# Fitting a minibinder to bacterial ferritin

The binder covers a largely helical face of bacterial ferritin, an iron-storage protein. This surface mixes nonpolar side chains with polar and charged ones, and the 73-residue minibinder lays two helices against it. All structures and outcomes here are computed predictions, and none comes from an experiment.

Target sequence: MIASGIVQKLNAQMNQEFYTSNLYLQLSQRCSENSLNGTALFLRHQAQNTVTQMMRMYEYIKQSGATPVLQEQHARCGEFSTLEDLFEQTVSDYQKRINALTSLTEDAQAANDKSTINFLKRYRKEEIVDGTLLQIILDEVRSAKKAGINMQQTDHYLVGVIDRYH

Starting binder sequence: MTREERNARELEELYARLGRDGIRETEEFRRRNPPRPDMSDEERAEEQRRFARRQVREDIREVSRLVRRQMRR

Structure prediction before any mutation:
Amino acid sequence: MIASGIVQKLNAQMNQEFYTSNLYLQLSQRCSENSLNGTALFLRHQAQNTVTQMMRMYEYIKQSGATPVLQEQHARCGEFSTLEDLFEQTVSDYQKRINALTSLTEDAQAANDKSTINFLKRYRKEEIVDGTLLQIILDEVRSAKKAGINMQQTDHYLVGVIDRYH
Amino acid sequence: MTREERNARELEELYARLGRDGIRETEEFRRRNPPRPDMSDEERAEEQRRFARRQVREDIREVSRLVRRQMRR
């Protein structure tokens, strides 16, 4: 029987993943309206990946004998002034999720919950892959900004960067 | 094909459709709501924000419906 405090944190992580996915959809819609179609497509793919990851968390909570609860999501208009601002938001969100996974892993270790420790190690590995890509893109956006490359040109350039890491 | 693989494919298909529908609906919104000379830039931005919020709300509802269906399997 998995500890209830660990279950609560697993469920919170699952809901955070769903929130992150919906954040990506919101930002993607705003990118489309600004003709940033490369970034819009990337964010939709990330939204999909994040829901898939969320479902893996859901399945683990069920497997452990608990009942996961998916919370209602509220749409907000994603706001950003620049691609740098947009990707800073995504990296900040990633950092919050990875920090929460670290805390959760520590709780599982303190409880000697080997199954949860092993699951979280695999889950974290996939999160880091996605988070590393976000950081690479943010670095490229910052470099383009320094070079005086406008947002539309940066968007086109990012398509090539994203393809290299797919 | 496993249940996990089927679920992932259903999500892939949904997100691809949402993308295509979103592009089409945005283009239609712009066609129906061309810039008007008496509309300020802020008024135009607010109209776009209302459209965007409505679109995302609908998308989140569709994703939530599919996810909850997959959870019940």

Each design makes one or more replacements in the incumbent, the best binder so far, and is compared with it. The starting binder is the first incumbent.

## The middle of each helix

Is Y15Q, in the binder's first helix, favourable or unfavourable for binding? The prediction is strongly unfavourable. The binder's Tyr15 hydrogen-bonds to the target's Ser21 and rests against its Leu25, Ala47, Gln48 and Val51. With glutamine there, no reliable pose emerges, perhaps because a flexible amide covers this mostly nonpolar patch less well than a ring.

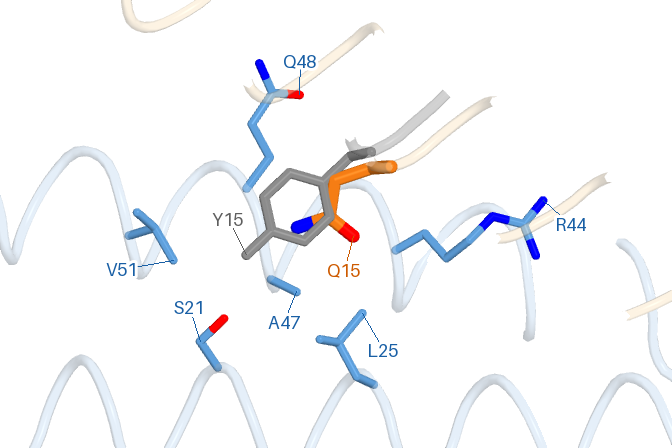
Y15Q beside the target's Ser21, Leu25, Ala47, Gln48 and Val51, with the old side chain gray, the new one orange and target residues blue. Each close-up shows one of several predicted models, with close polar atoms joined by dashes; the discussion ignores those that don't recur across predictions.

Does binding rise after L11M, Y15T and R53K together? No, it is predicted to fall steeply. In the incumbent, Leu11 leans on the target's Val51 and Arg53 only grazes its Cys77. The variant cannot be placed with confidence. Shrinking Tyr15 to threonine is a plausible cause, though the replacements cannot be judged separately.

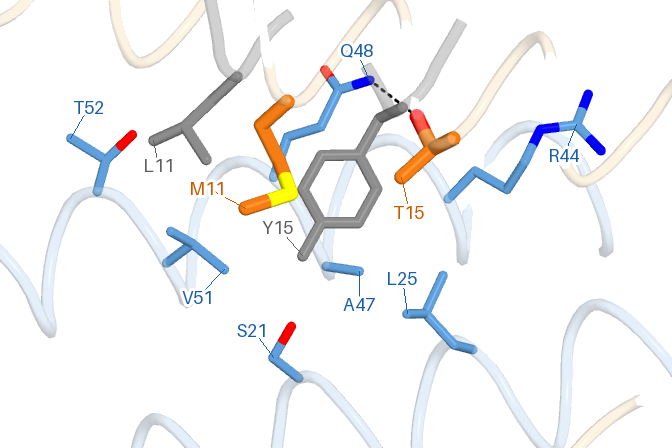
Y15T and L11M near the target's Leu25, Ala47, Gln48, Val51 and Thr52.

Does binding get better or worse with Y15K, Q70R and M71V? Most likely neither, but the modelled pose changes. Lys15 leaves the tyrosine's patch for a salt bridge with the target's Glu126, near the like charge of its Arg56. Arg70 meets the target's Tyr165, where Gln70 only brushed Met55. Val71 trades methionine's contacts with the target's Met55, Tyr58 and Leu70 for Ile136, Tyr165 and a backbone hydrogen bond to Arg164. This tie is therefore no evidence that lysine suits the original patch, and the incumbent stays.

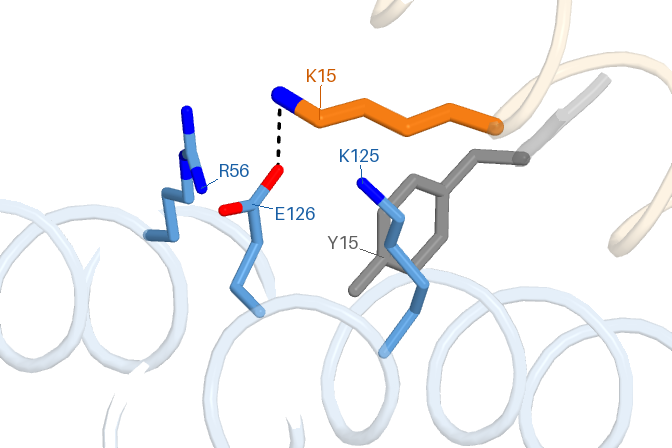
Y15K with the target's Arg56, Lys125 and Glu126, the old binder overlaid on the new pose.

Does A52P, in the second helix, make the binder less effective? No, it is predicted to be about equally effective. Ala52 skims the target's Gln29, Arg30, Glu33 and Cys77, while proline skims only Arg30. The binder's Ser64 gains contact with the target's Phe18, and its Glu12 loses packing against the target's Gln48. Proline often strains a helix, yet shows no net cost here. It is not kept.

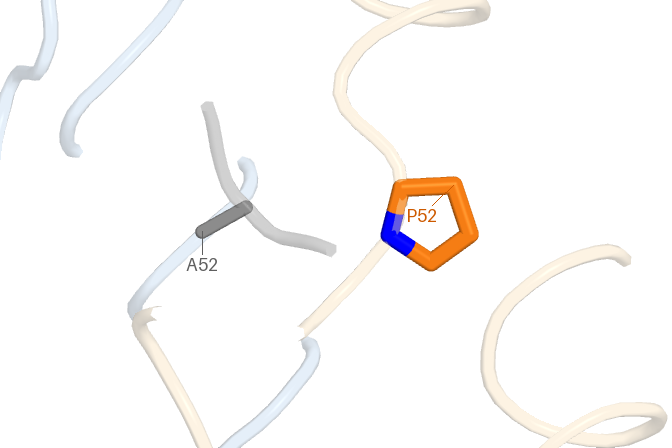
A52P, with the old binder overlaid on the new pose and no target residue near enough to draw.

Would you call Y15N a gain or a loss for binding? Seemingly a heavy loss, with no dependable pose predicted. Asparagine can form hydrogen bonds, but is probably too short and polar to cover the target's Leu25 and Val51 as tyrosine does.

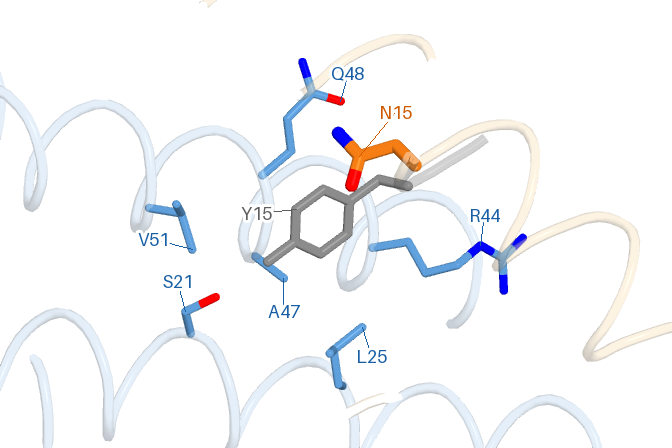
Y15N laid onto the earlier design's pose, among the target's Ser21, Leu25, Ala47, Gln48 and Val51.

## The second helix and its surroundings

Are R3K, I23T and V63I together favourable or unfavourable? They are predicted to be very unfavourable. Lys3 preserves arginine's salt bridge to the target's Glu59, Ile63 meets the target's Phe18 as valine does, and binder position 23 has no lasting contact either way. Elsewhere, the binder's Asp59 and Ile60 pick up the target's Gln29 and Gln73, while Tyr15 loses the target's Leu25. That loss may matter, but the contacts do not single out a culprit.

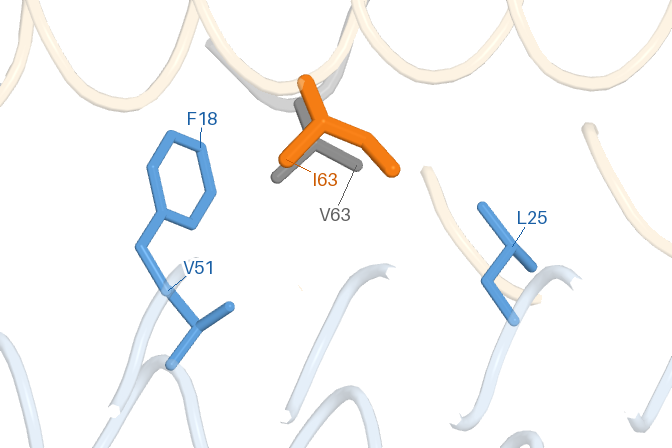
V63I beside the target's Phe18, Leu25 and Val51.

Does binding rise after I60H? No, the prediction drops sharply. The binder's Ile60 lies against the target's Asn22 and Ala75. Histidine gives up Ala75, reaches Phe18 and adds a hydrogen bond to Asn22. These contacts do not explain the drop, though a rigid, polar ring may fit the space poorly.

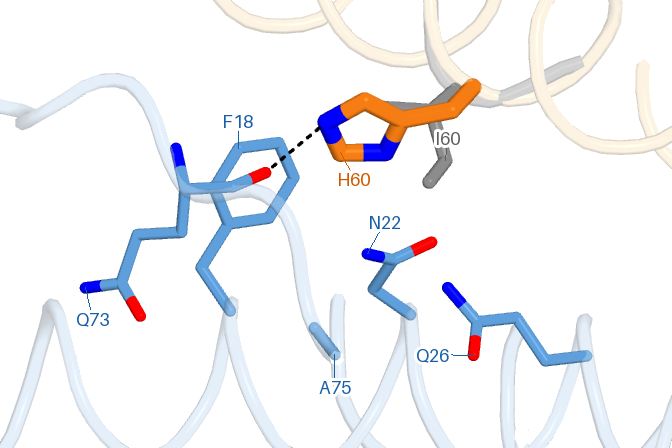
I60H with the target's Phe18, Asn22, Gln26, Gln73 and Ala75.

Does binding get better or worse with A52G? Better, by the prediction. Removing alanine's methyl group leaves only glancing contact with the target's Gln29 and Glu33. Meanwhile, the binder's Gln48 settles against the target's Glu33, and Ser64 against its Phe18. Glycine usually costs helix stability, but here it may let the helix seat more comfortably. This design becomes the incumbent, carrying Gly52 forward.

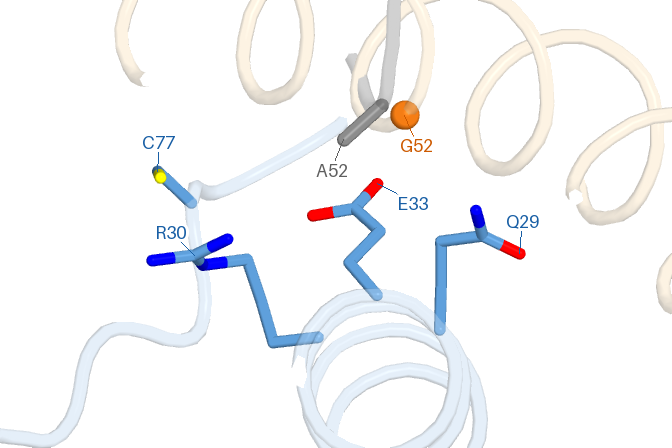
A52G near the target's Gln29, Arg30, Glu33 and Cys77.

Do Q48H, V56E and Q70R make the binder less effective? Yes, it is predicted to be far less effective, and its pose is uncertain. In the incumbent, Gln48 contacts the target's Glu33, Val56 nestles against its Gln26 and Gln29, and Gln70 brushes its Met55. Putting a charge in valine's packed position could be costly, although nothing isolates that replacement.

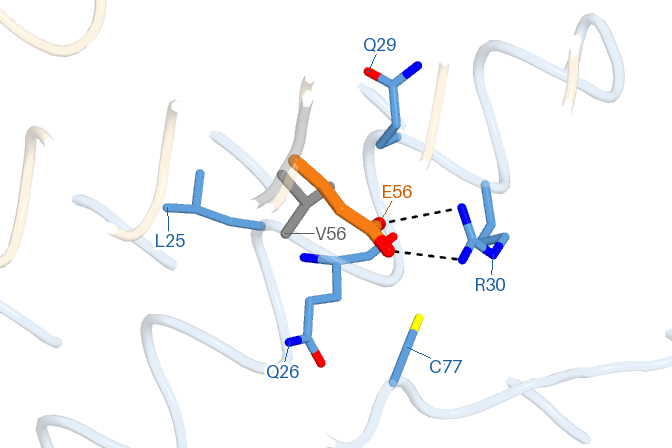
V56E among the target's Leu25, Gln26, Gln29, Arg30 and Cys77.

## Around the target's Gln48, Val51 and Glu33

Is N7F a gain or a loss for binding? Seemingly neither, as the prediction hardly moves. The binder's Asn7 has no stable partner, whereas phenylalanine reaches the target's Met55, a natural match for a nonpolar ring. The binder's Leu11 and Gln70 also gain packing, but Tyr15 loses the target's Val51. These changes may cancel, and the incumbent remains.

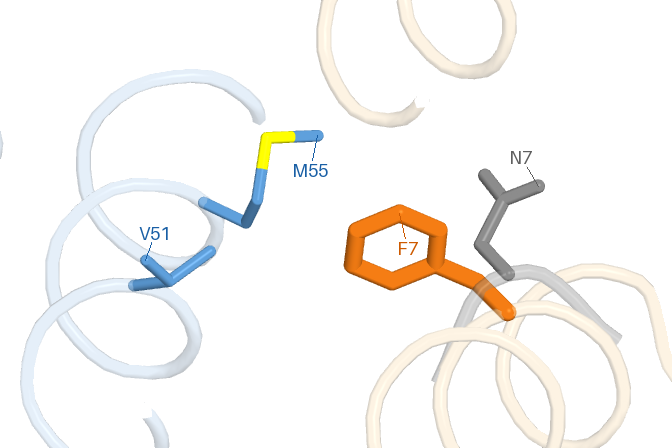
N7F beside the target's Val51 and Met55.

Is E12M favourable or unfavourable for binding? It is computed to be strongly unfavourable. The incumbent's Glu12 hardly reaches the target's Gln48, while methionine packs against it, so the contacts offer no explanation. Glutamate might instead help through its charge or by steadying the binder's own helix.

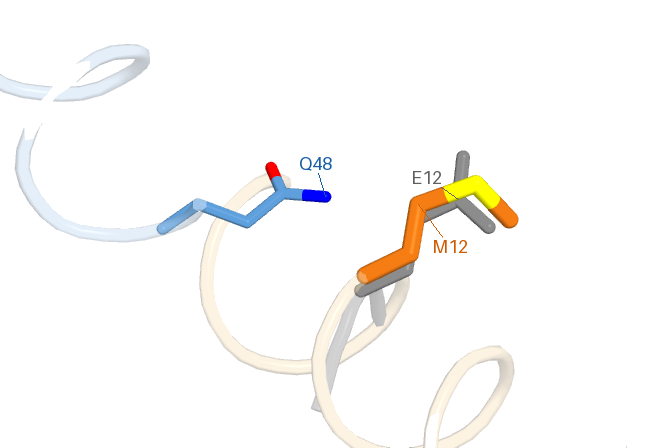
E12M next to the target's Gln48.

Does binding rise after E12H, Y15W and R68I? No, it is predicted to plunge, with no trustworthy pose. Glu12's light touch on the target's Gln48 and Tyr15's patch are both at stake. So is Arg68, which hydrogen-bonds to the backbone of the target's Leu70 and Gln71, something an isoleucine side chain cannot do. Tryptophan may also be too bulky, but any of these replacements could be responsible.

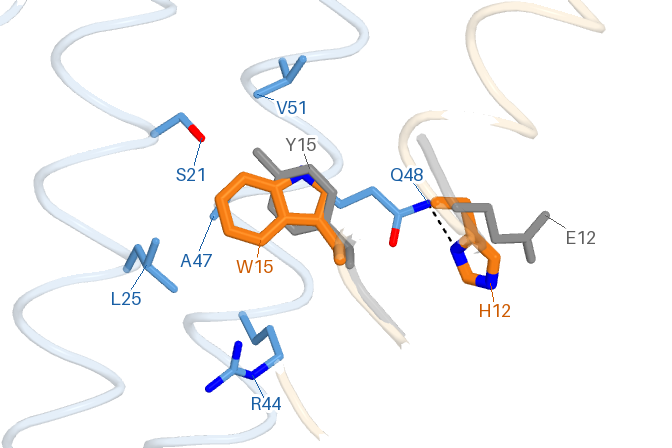
Y15W and E12H near the target's Ser21, Leu25, Arg44, Gln48 and Val51.

Does binding get better or worse with Y15T, G19W and Q55N? Much worse, most likely, and no convincing pose is predicted. Threonine removes the ring at binder position 15, tryptophan adds bulk where Gly19 skims the target's Arg44, and asparagine shortens a side chain that hydrogen-bonds to the target's Gln29. Each is a possible liability.

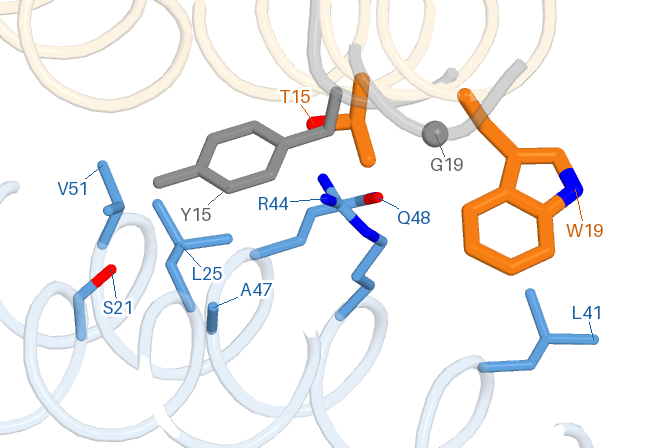
Y15T and G19W with the target's Leu25, Leu41, Arg44, Ala47 and Val51.

Does Q48E make the binder less effective? No, its predicted binding is about the same. The binder's Gln48 rests on the target's Glu33, whereas glutamate scarcely touches it, as might be expected of like charges. Tyr15 also loses the target's Val51, and the binder's Thr26 and Arg30 lose hydrogen bonds to the target's Gln29 and Ser32. Why this costs so little is unclear. The incumbent keeps glutamine.

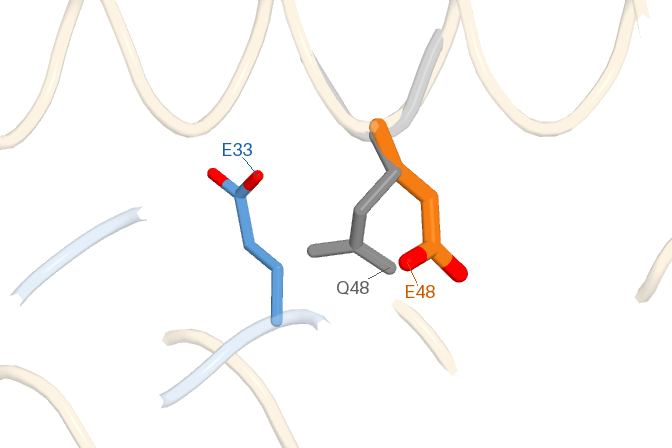
Q48E beside the target's Glu33.

## Across both helices

Are Y15F, T26A and I60Q together a gain or a loss? Seemingly a gain, according to the prediction. Phe15 gives up the hydrogen bond to the target's Ser21 but still covers its Leu25, Ala47, Gln48 and Val51, suggesting that the ring matters more than the hydroxyl. Ala26 exchanges threonine's hydrogen bond to the target's Gln29 for packing on its Ser32. Gln60 keeps isoleucine's contact with the target's Asn22, bonds to that residue's backbone and reaches Leu25, perhaps helped by its flexibility.

Elsewhere, the binder's Leu18 forms a backbone hydrogen bond with the target's Arg44, and Ile23 meets the target's Asn37 and Leu41, while Val63 and Ser64 leave its Phe18. No single replacement can take the credit. All three join Gly52 in the new incumbent.

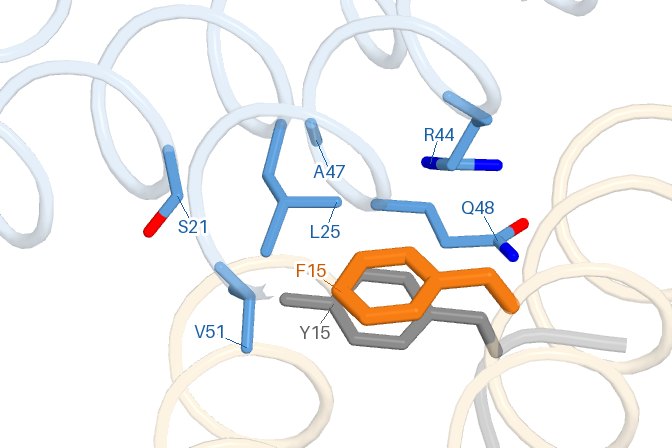
Y15F among the target's Ser21, Leu25, Arg44, Ala47, Gln48 and Val51.

Is M71F favourable or unfavourable for binding? The prediction is very unfavourable. Like the binder's Met71, phenylalanine contacts the target's Met55, Tyr58 and Leu70 and makes a backbone hydrogen bond to Tyr58. It even adds the target's Met54. The contacts alone do not account for the loss, but a flexible chain may suit this hollow better than a rigid ring.

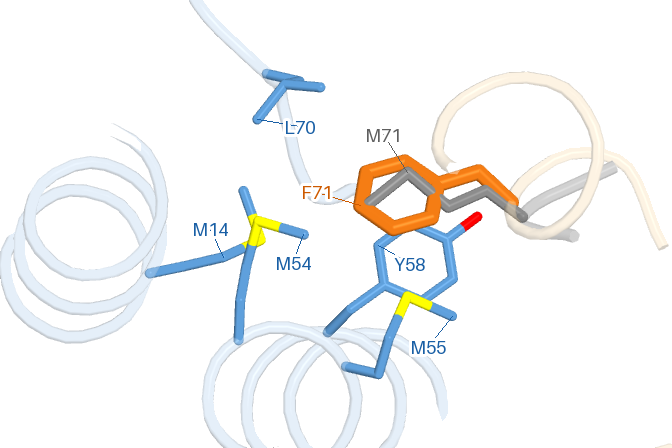
M71F with the target's Met14, Met54, Met55, Tyr58 and Leu70.

Does binding rise after I23V? No, it is predicted to fall. The binder's Ile23 reaches the target's Asn37 and Leu41, while valine, a carbon shorter, holds neither. The binder's Leu18, Ala26 and Arg30 also lose their contacts with the target's Arg44, Ser32 and Ser35, respectively. Isoleucine's reach seems to help seat this stretch of helix.

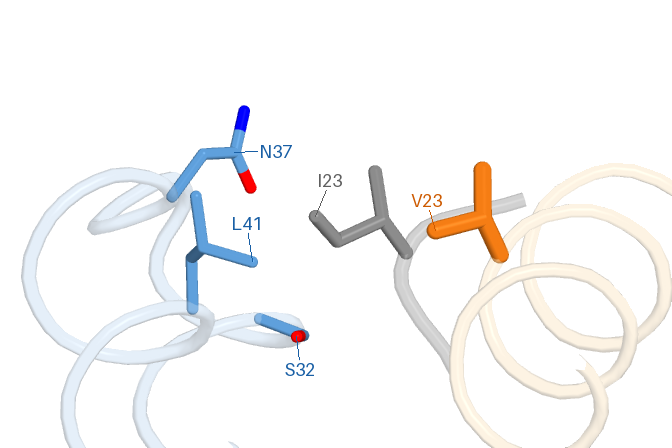
I23V near the target's Ser32, Asn37 and Leu41.

Does binding get better or worse with L11F, E12N and Q48I? Far worse, the prediction suggests. Phe11 keeps leucine's contact with the target's Val51 and adds Met55. Asn12 presses on the target's Gln48, which glutamate only grazes, and Ile48 retains contact with its Glu33. However, Leu18 loses its backbone bond to the target's Arg44. Extra bulk may shift the helix, or the loss of Glu12 may matter, as it does on its own.

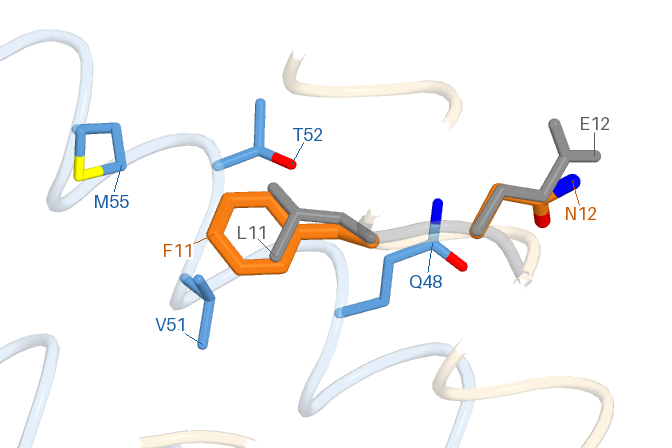
L11F and E12N beside the target's Gln48, Val51, Thr52 and Met55.

## The whole interface

The best design overall carries Y15F, T26A, A52G and I60Q. Its predicted binding is far better than the starting binder's, and its interface is modelled with confidence.

Final binder sequence: MTREERNARELEELFARLGRDGIREAEEFRRRNPPRPDMSDEERAEEQRRFGRRQVREDQREVSRLVRRQMRR

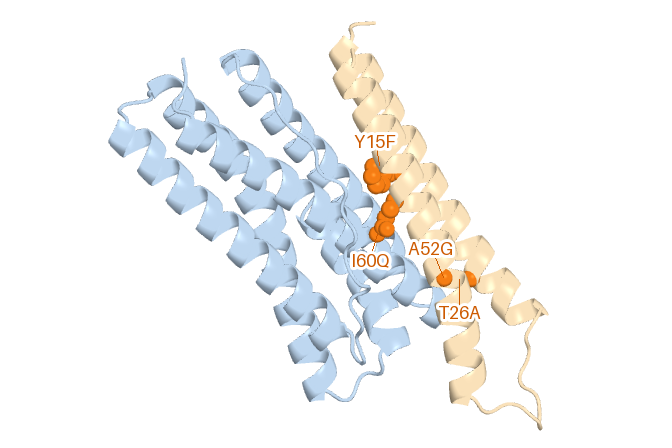
The final complex, with the target pale blue, the binder pale orange and side chains that differ from the start as orange spheres.

On the binder's first helix, the predictions favor a phenylalanine or tyrosine ring at position 15, over the target's Leu25, Ala47, Gln48 and Val51. They also favor isoleucine at 23 to reach its Asn37 and Leu41, and keeping glutamate at 12. On the second helix, they favor glycine at 52 and a flexible methionine at 71, against the target's Met55, Tyr58 and Leu70. Ala26 and Gln60 are supported only as a package with Phe15.

Other contacts persist without being tested individually. The binder's Leu11, Val56 and Val67 pack against the target's Val51, Gln26 and Met54, respectively. Its Arg3 and Asp59 form salt bridges with the target's Glu59 and Arg44, while its Arg30 and Arg68 hydrogen-bond to the target's backbone.

The predictions argue against small or amide side chains at binder position 15, methionine at 12, valine at 23, histidine at 60 and phenylalanine at 71. Above all, they favor side chains whose size and flexibility suit each patch, since added contact on this surface often comes with weaker predicted binding.